# Pairing a minibinder with the strand edge and N-terminal loop of a YwqK antitoxin

This site posed a mixed chemical problem: a strand edge offering backbone hydrogen bonds lay beside a loop in which prolines and a leucine were interspersed with lysines. A binder had to cover nonpolar surface while accommodating nearby charges. The target was a YwqK family toxin-antitoxin system antitoxin from Cystobacterineae, possibly a single domain of it.

Target sequence: MRVGSTPKKPALHGPYVDFWASGQKQSEGQYKDGFRSGRWTFYDANGVKTGETQFENNDYHGQRVEYFPNGAKKMEQNWVKGKREGIEATYAEDGKKVSEVQYSADKPLASK

Starting 64-residue minibinder: MSIQFFFKDGTSVYVKRRGDGIELELPPGVTISELASLFDENATDEDVKEALREMLDEAERERQ

In silico complex, binder last:
């Protein structure tokens, strides 16, 4: 019979990177005292950037952007402490804005 | 999937899924026993490997 506590896992701190099975980057960013912090970048299995997300204490906090494979912006959002705040916009591959919704604390106010 | 983890003391470890288990790659001169001190004073090498596997599993679930 095992006596004692389960081993404690150390908090991640500093750079973080993970990879697809192909060896190409899948995501990268940083942790601060066990929480995602700062800008995180995401890639598809072909090495193409798919998005960027700002974190603070694991919450979305700041801009979040998704990209089409051709590098054009597909969607952008703004976040404060894990809730959408401000403009969320979507785009077509040619860069034309398709939709726009303004949020306050995750609640849509009006579309443009 | 594979991951490069960094810890507060500056230590890192590369963890890759390999069949039923994991493959570890440590910095030059770093042993599993040295990593154990980050986890628990009583952690065995197997305890450390189990914890790293759980961390890899969690990261994979987040990417699903």
């Amino acid at each position: 019979m095992r006596v004692g506590s389960t081993p404690k896992k150390p908090a991640l701190h500093g750079p973080y990177v993970d990879f697809w099975a192909s060896g190409q980057k899948q995501s990268e960013g940083q942790y601060k005292d066990g929480f995602r912090s700062g800008r995180w970048t995401f890639y598809d299995a072909n090495g193409v950037k798919t998005g960027e997300t700002q974190f603070e204490n694991n919450d979305y906090h700041g801009q979040r952007v998704e990209y089409f494979p051709n590098g054009a912006k597909k969607m952008e959002q703004n976040w404060v402490k894990g809730k959408r705040e401000g403009i969320e916009a979507t785009y077509a591959e040619d860069g034309k804005k398709v939709s726009e919704v303004q949020y306050s604390a995750d609640k849509p106010l009006a579309s443009k | 999937m594979s991951i490069q983890f960094f810890f507060k003391d500056g230590t890192s470890v590369y963890v890759k899924r390999r069949g039923d288990g994991i493959e570890l790659e440590l910095p030059p001169g770093v042993t599993i026993s040295e990593l154990a001190s980050l986890f628990d004073e009583n952690a065995t090498d197997e305890d450390v490997k189990e914890a790293l596997r759980e961390m890899l599993d969690e990261a994979e679930r987040e990417r699903q």

All structures and binding effects here were model predictions, and experiments might show something different.

The binder's first strand paired with the target between His13 and Phe19, while its two helices and their connecting loop supplied flanking contacts. Each candidate was built on the best design so far, the incumbent, and compared with it. Mutated residues were always the binder's.

## The phenylalanines facing the target's loop

The first candidate had serine in place of Phe39, a loop residue resting against the target's Lys9 and Pro10. It was a much poorer predicted binder, with no reliable docked structure. Serine probably could not replace the broad surface that the ring offered to proline and the lysine's hydrocarbon stem.

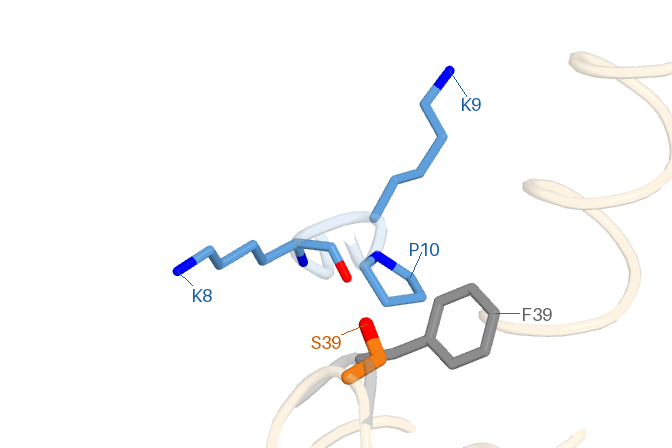
Serine in place of Phe39, with the old side chain gray, the new one orange, and target Lys8, Lys9 and Pro10 blue. Dashes in these pictures mark polar contacts in a single prediction; the discussion ignores those that don't recur across predictions.

Next came asparagine in place of Phe5, which lay in the first strand against the target's Leu12 and Tyr16. The predicted effect was strongly negative, and the binding mode became uncertain. A small polar amide was presumably a poor fit for this nonpolar patch.

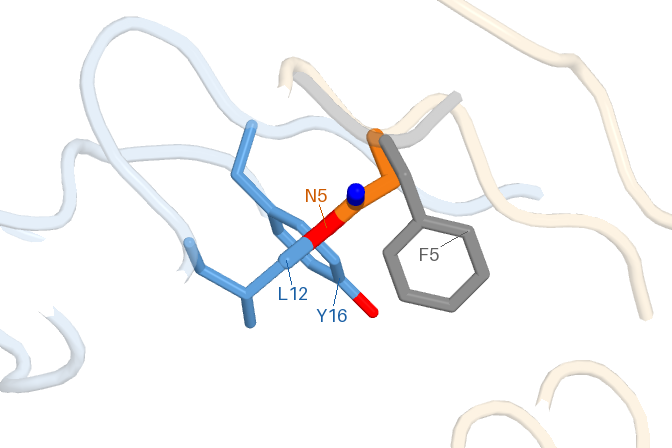
Asparagine in place of Phe5, near target Leu12 and Tyr16.

Another candidate combined isoleucine in place of Leu38 with leucine in place of both Phe39 and Ala59. Leu38 and Phe39 had shared the target's Pro10, Phe39 also met Lys9, and Ala59 grazed Tyr16. This was a far poorer predicted binder that could not be placed with confidence. Hydrophobicity alone may not have sufficed at position 39, though any of the mutations could have been responsible.

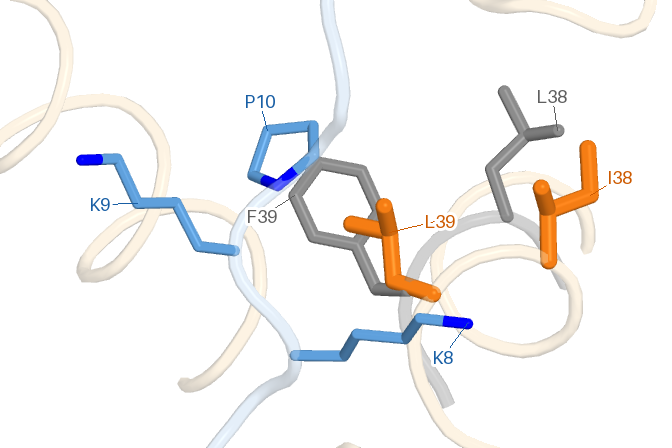
Leucine in place of Phe39 and isoleucine in place of Leu38, near target Lys8, Lys9 and Pro10.

## The second helix and the surrounding loops

Threonine in place of Ile3, leucine in place of Ala59 and asparagine in place of Arg63 were tested together. Ile3 had covered the target's Tyr16 and Asp18, and Ala59 grazed Tyr16. Arg63, at the helix end, formed a salt bridge with target Asp18, touched Gln26 and hydrogen-bonded to Ser27, but sat near the like-charged Arg36.

The predicted effect was negative. Thr3 kept the packing and added a hydrogen bond to the target's Val17 backbone, Leu59 met Tyr16, and Asn63 hydrogen-bonded to Asp18. These gains apparently did not offset the losses, which included the salt bridge from binder Glu62 to target Arg36.

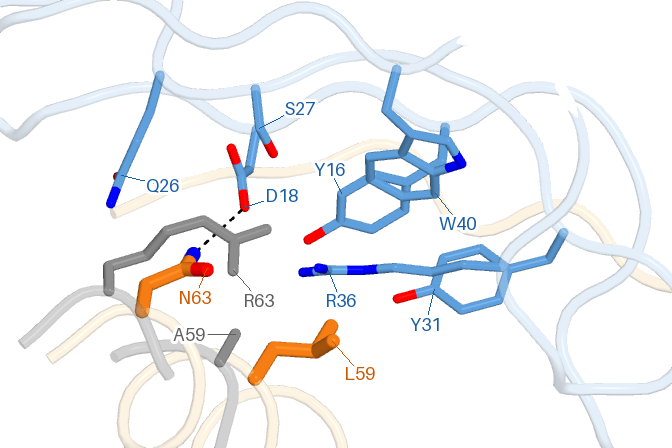
Asparagine in place of Arg63 and leucine in place of Ala59, near target Tyr16, Asp18, Gln26 and Arg36.

Alanine in place of Arg63, alone, removed that same arginine from beside the target's Asp18, Gln26, Ser27 and Arg36. The result was a better predicted binder and became the incumbent. Ala63 nestled against target Trp20 and Gln26, although binder Tyr14 and Asp40 lost their packing on Phe19 and Pro7. Shedding bulk and charge repulsion probably outweighed the lost salt bridge.

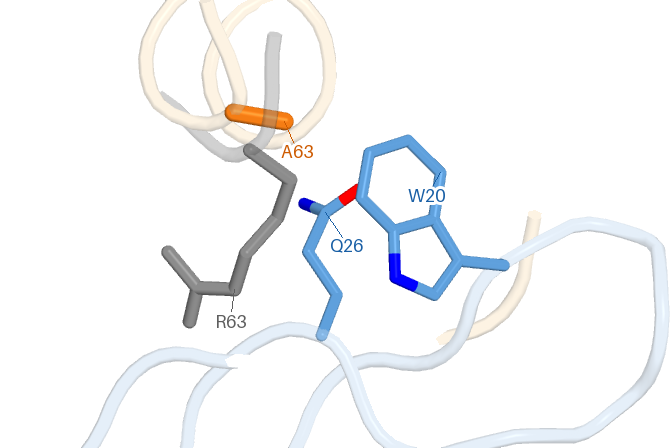
Alanine in place of Arg63, near target Trp20 and Gln26.

The next candidate carried leucine in place of Lys8 and methionine in place of Glu41. Binder Lys8 had leaned on the target's His13 and paired with Asp33, while Glu41 had no stable partner. The predicted effect was sharply negative, leaving no dependable complex. Loss of the charge pair was a plausible but unisolated cause.

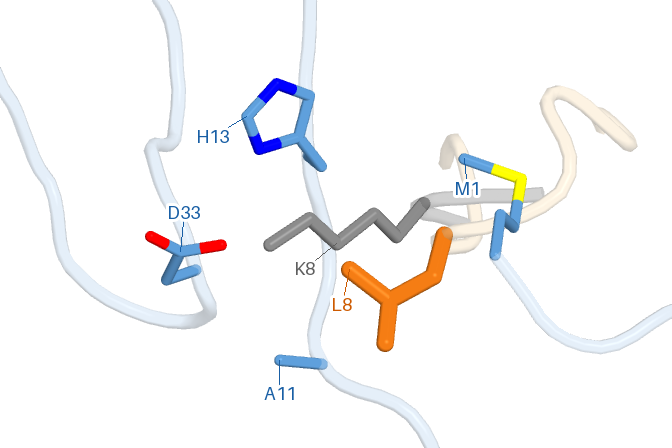
Leucine in place of binder Lys8, near target His13 and Asp33.

Arginine in place of Leu38 came with serine in place of Ala59. By then, Leu38 only brushed the target's Pro10, while Ala59 touched Asp18 and made a backbone hydrogen bond to Gln26. The predicted effect was positive, and both mutations were carried forward.

Arg38 remained peripheral, but Ser59 added hydrogen bonds to target Asp18 and Gln26. Binder Glu58 gained a salt bridge to target Lys9 as Phe39 released it. A small hydroxyl seemed suited to these polar neighbours, though serine was never tested alone.

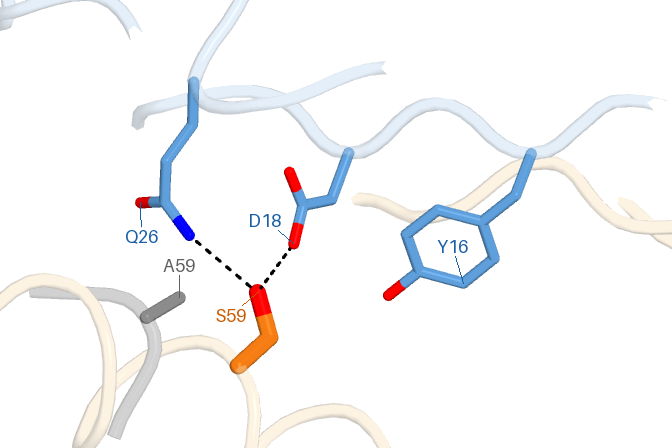
Serine in place of Ala59, near target Tyr16, Asp18 and Gln26.

## The paired strand and the helix beside it

One candidate brought together asparagine in place of Ser2, leucine in place of Phe5 and lysine in place of Glu58. The old residues had, respectively, paired with the target's Phe19 backbone, covered Leu12 and Tyr16, and bridged to Lys9. It was a much poorer predicted binder with an unresolved position. Losing the ring and putting a positive charge near Lys9 could both have hurt.

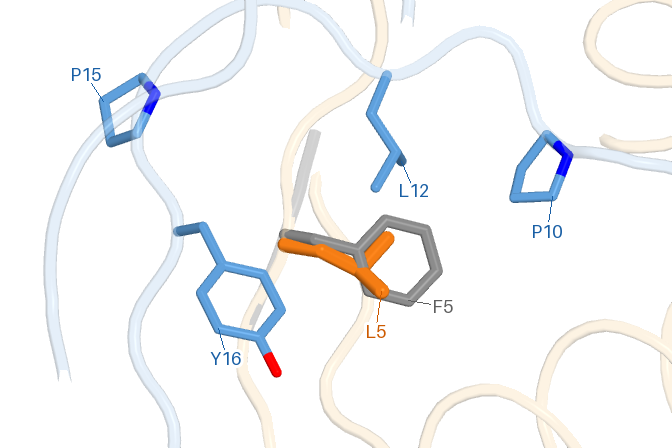
Leucine in place of Phe5, near target Leu12 and Tyr16.

Arginine in place of Glu50, which had no consistent contact, was paired with leucine in place of Ala63, which met the target's Trp20 and Gln26. The predicted effect was heavily negative, and no trustworthy arrangement emerged. Leucine may have crowded the helix end, but the charge reversal confounded this reading.

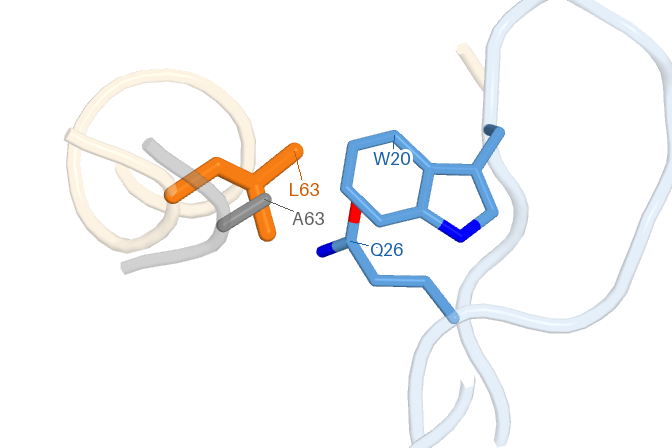
Leucine in place of Ala63, near target Trp20 and Gln26.

Histidine in place of Phe6, methionine in place of Phe39 and serine in place of Ala63 followed. Phe6 had paired with the target's His13 backbone and covered Pro15, Phe39 lay on Pro10, and Ala63 met Trp20 and Gln26. The candidate was a far poorer predicted binder, without a credible docking. Disturbing both ring-on-proline contacts was a possible explanation.

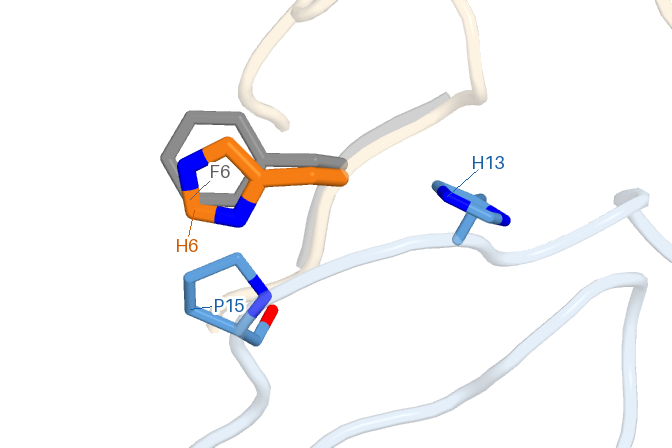
Histidine in place of Phe6, near target His13 and Pro15.

Histidine in place of Phe6 was also tried with threonine in place of Phe39, again altering the rings on target Pro15 and Pro10. The predicted effect was strongly negative. His6 still touched Pro15 but lost the backbone bond to His13, and Thr39 found no lasting partner. Binder Asp47 and Met55 also slipped off target Pro7 and Lys9, suggesting a wider loosening along the loop.

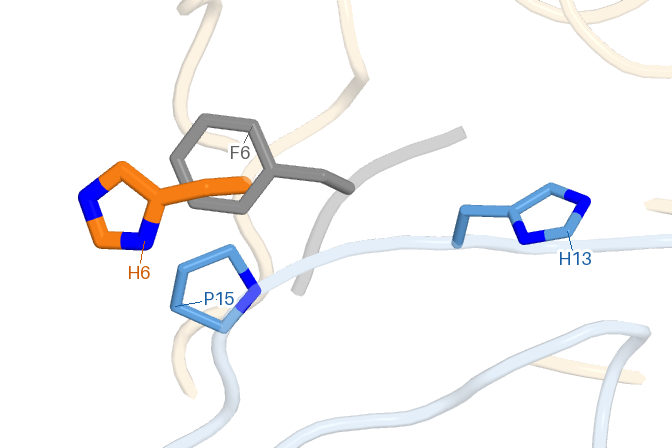
Histidine in place of Phe6, beside target His13 and Pro15.

Another candidate had arginine in place of Ser2, serine in place of Asp47 and aspartate in place of Glu50. Ser2 had paired with the target's Phe19 backbone, Asp47 bridged to Arg2 and touched Pro7, and Glu50 had no regular partner. This made a much poorer predicted binder of uncertain orientation. The missing salt bridge or added bulk at the strand's end may have contributed.

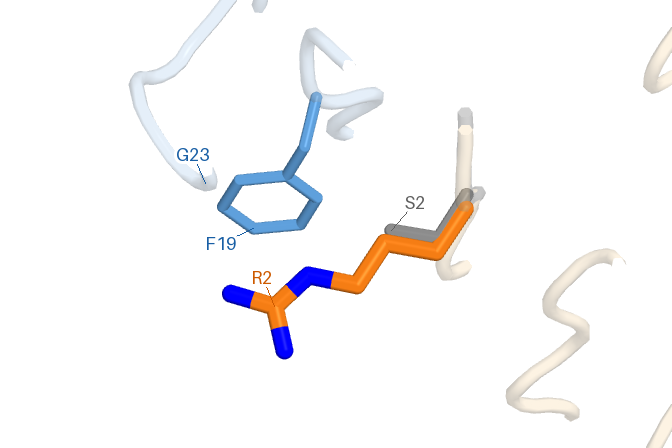
Arginine in place of Ser2, near target Phe19 and Gly23.

Leucine in place of Ala63, the residue against target Trp20 and Gln26, was then tested alone. The predicted effect was strongly negative. Leu63 touched the same residues, so the contacts did not explain the drop. A preference for a small side chain was the simplest inference.

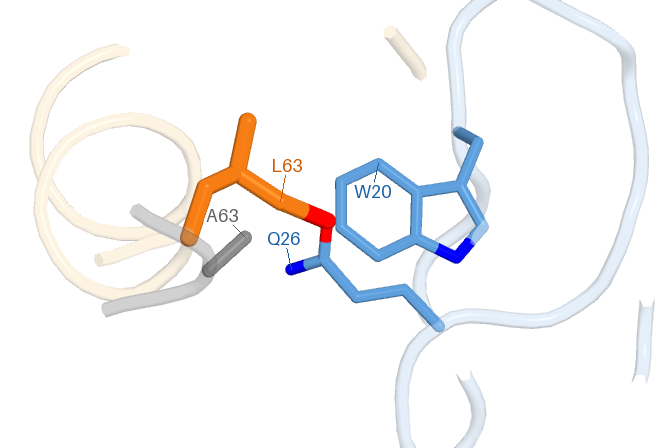
Leucine in place of Ala63, beside target Trp20 and Gln26.

Valine in place of Ile3 accompanied arginine in place of Phe6. Ile3 had covered the target's Tyr16 and Asp18, while Phe6 engaged His13 and Pro15. The pair gave a far poorer predicted binder. Both positions kept their partners, and binder Met1 and Phe7 gained contacts, but Ser59 traded its hydrogen bonds to target Asp18 and Gln26 for one to Tyr16. The helix may have been seated less well.

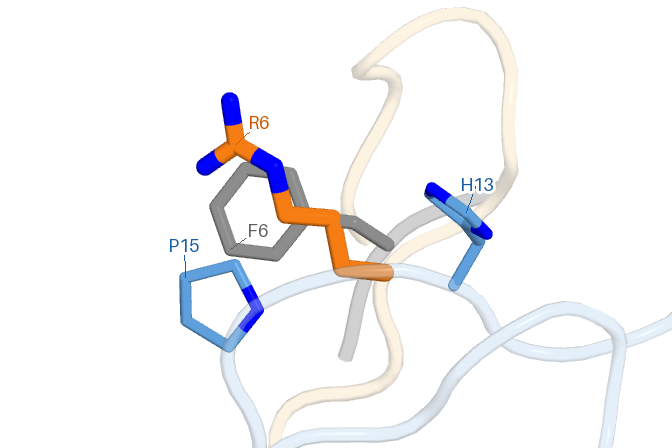
Arginine in place of Phe6, near target His13 and Pro15.

## The surface from target Pro7 to Tyr16

Isoleucine in place of Phe7, glutamate in place of Asp40 and glycine in place of Ala63 formed the next candidate. Phe7 had rested on the target's Pro10, Asp40 skimmed Ser5 and Pro7, and Ala63 met Trp20 and Gln26. It was a better predicted binder and took over as the incumbent.

Ile7 kept Pro10, Gly63 made only faint contact, and Glu40 lay against target Lys8 with a backbone-to-backbone hydrogen bond. Binder Arg38, Phe39 and Lys8 gained packing on target Pro10, Pro7 and Asp33, respectively, while Glu58 lost its salt bridge. A closer grip on the loop probably helped, though no single mutation could be credited.

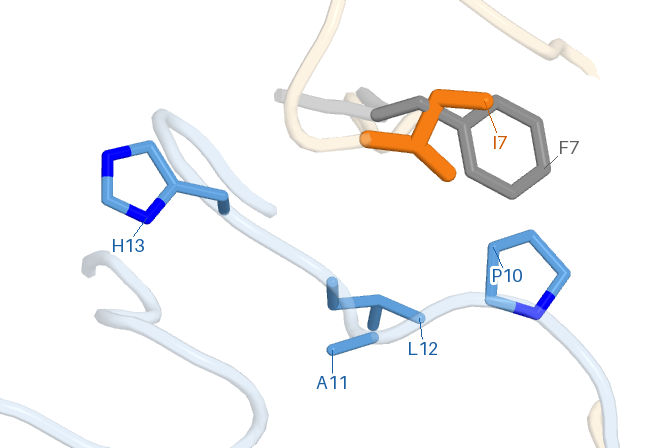
Isoleucine in place of Phe7, near target Pro10, Ala11, Leu12 and His13.

Tryptophan in place of Phe5 enlarged the ring against the target's Leu12 and Tyr16. The predicted effect was strongly negative, with no convincing placement. The space probably demanded a particular shape as well as nonpolar character.

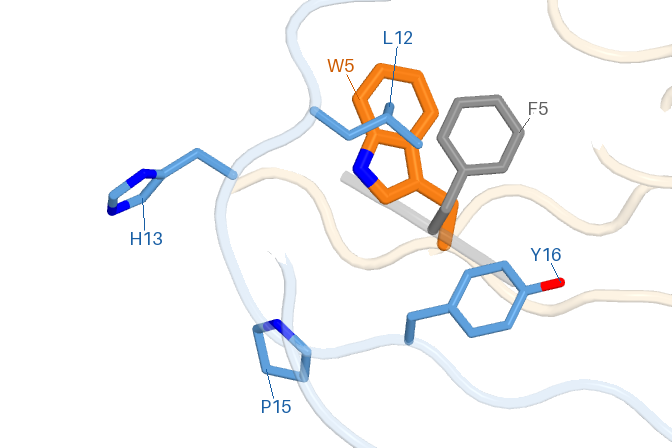
Tryptophan in place of Phe5, near target Leu12, His13, Pro15 and Tyr16.

Asparagine in place of Phe5, still the partner of target Leu12 and Tyr16, was retested on this incumbent. Again it gave a much poorer predicted binder with no settled binding mode. The gains elsewhere apparently could not compensate for the missing ring.

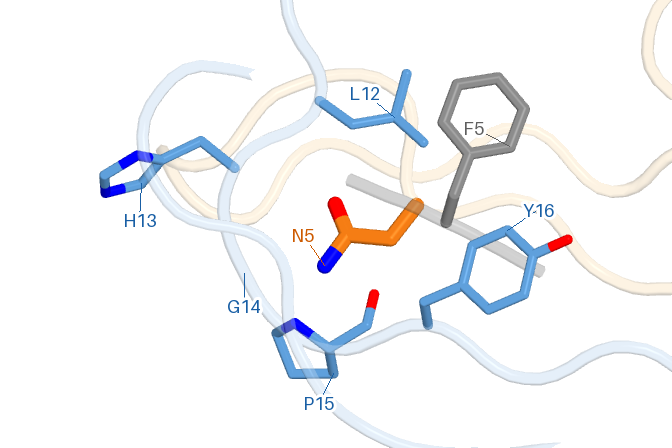
Asparagine in place of Phe5, beside target Leu12 through Tyr16.

Tryptophan in place of Phe5 was then combined with phenylalanine in place of both Glu41 and Asn42. Phe5 had covered target Leu12 and Tyr16, Glu41 touched Pro7, and Asn42 skimmed Arg2 and Pro7. The predicted effect was severely negative, and docking was unreliable. Tryptophan alone had done similar damage, so little could be learned about the added phenylalanines.

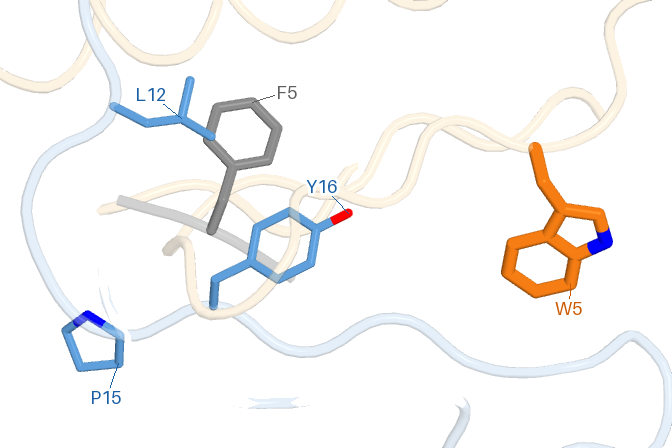
Tryptophan in place of Phe5, beside target Leu12, Pro15 and Tyr16.

Methionine in place of Ile7 came with lysine in place of Glu41, changing the partners of target Pro10 and Pro7. This was a far poorer predicted binder, and it shifted on the target. Met7 kept Pro10, but Lys41 had no steady contact, and the packing recently gained by binder Lys8, Arg38 and Phe39 disappeared. Extra positive charge may have suited this lysine-rich loop poorly, though methionine could also have contributed.

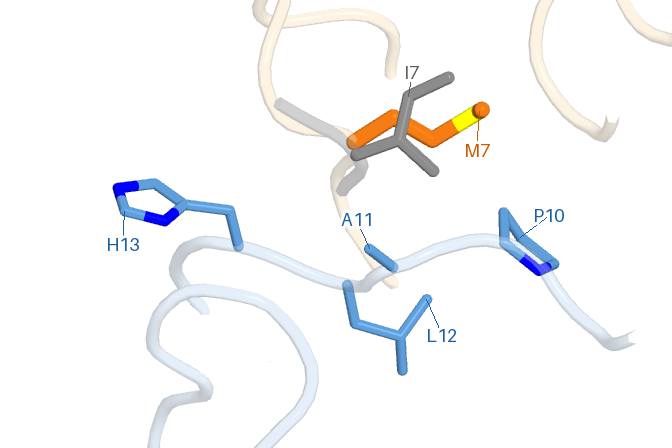
Methionine in place of Ile7, near target Pro10, Ala11, Leu12 and His13.

## The whole interface

The best design carried Ile7, Arg38, Glu40, Ser59 and Gly63. It was a far better predicted binder than the start, with a confidently modelled interface.

Final sequence: MSIQFFIKDGTSVYVKRRGDGIELELPPGVTISELASRFEENATDEDVKEALREMLDESEREGQ

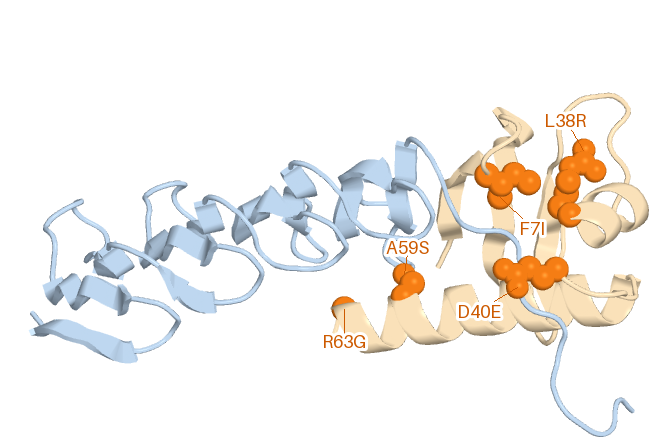
The final complex, with the target pale blue, the binder pale orange, and side chains differing from the start as orange spheres.

The predictions favored a strand whose Ser2, Gln4 and Phe6 backbones paired with the target's Phe19, Val17 and His13. The clearest side-chain preferences were phenylalanine at binder position 5, against target Leu12 and Tyr16, and at position 39, across Pro7 to Pro10. Asparagine or tryptophan at 5 and serine at 39 were each strongly disfavored alone.

At position 63, the predictions favored a very small residue over arginine or leucine. Evidence from combined mutations was weaker, but supported keeping Ile3 on target Tyr16, Phe6 on Pro15, Ile7 on Pro10 and Glu40 against Lys8, with a small hydrogen-bonding residue at 59 facing Asp18 and Gln26. It also favored preserving the salt bridges from binder Lys8 and Asp47 to target Asp33 and Arg2, and avoiding lysine at positions 41 and 58, near the target's positively charged loop.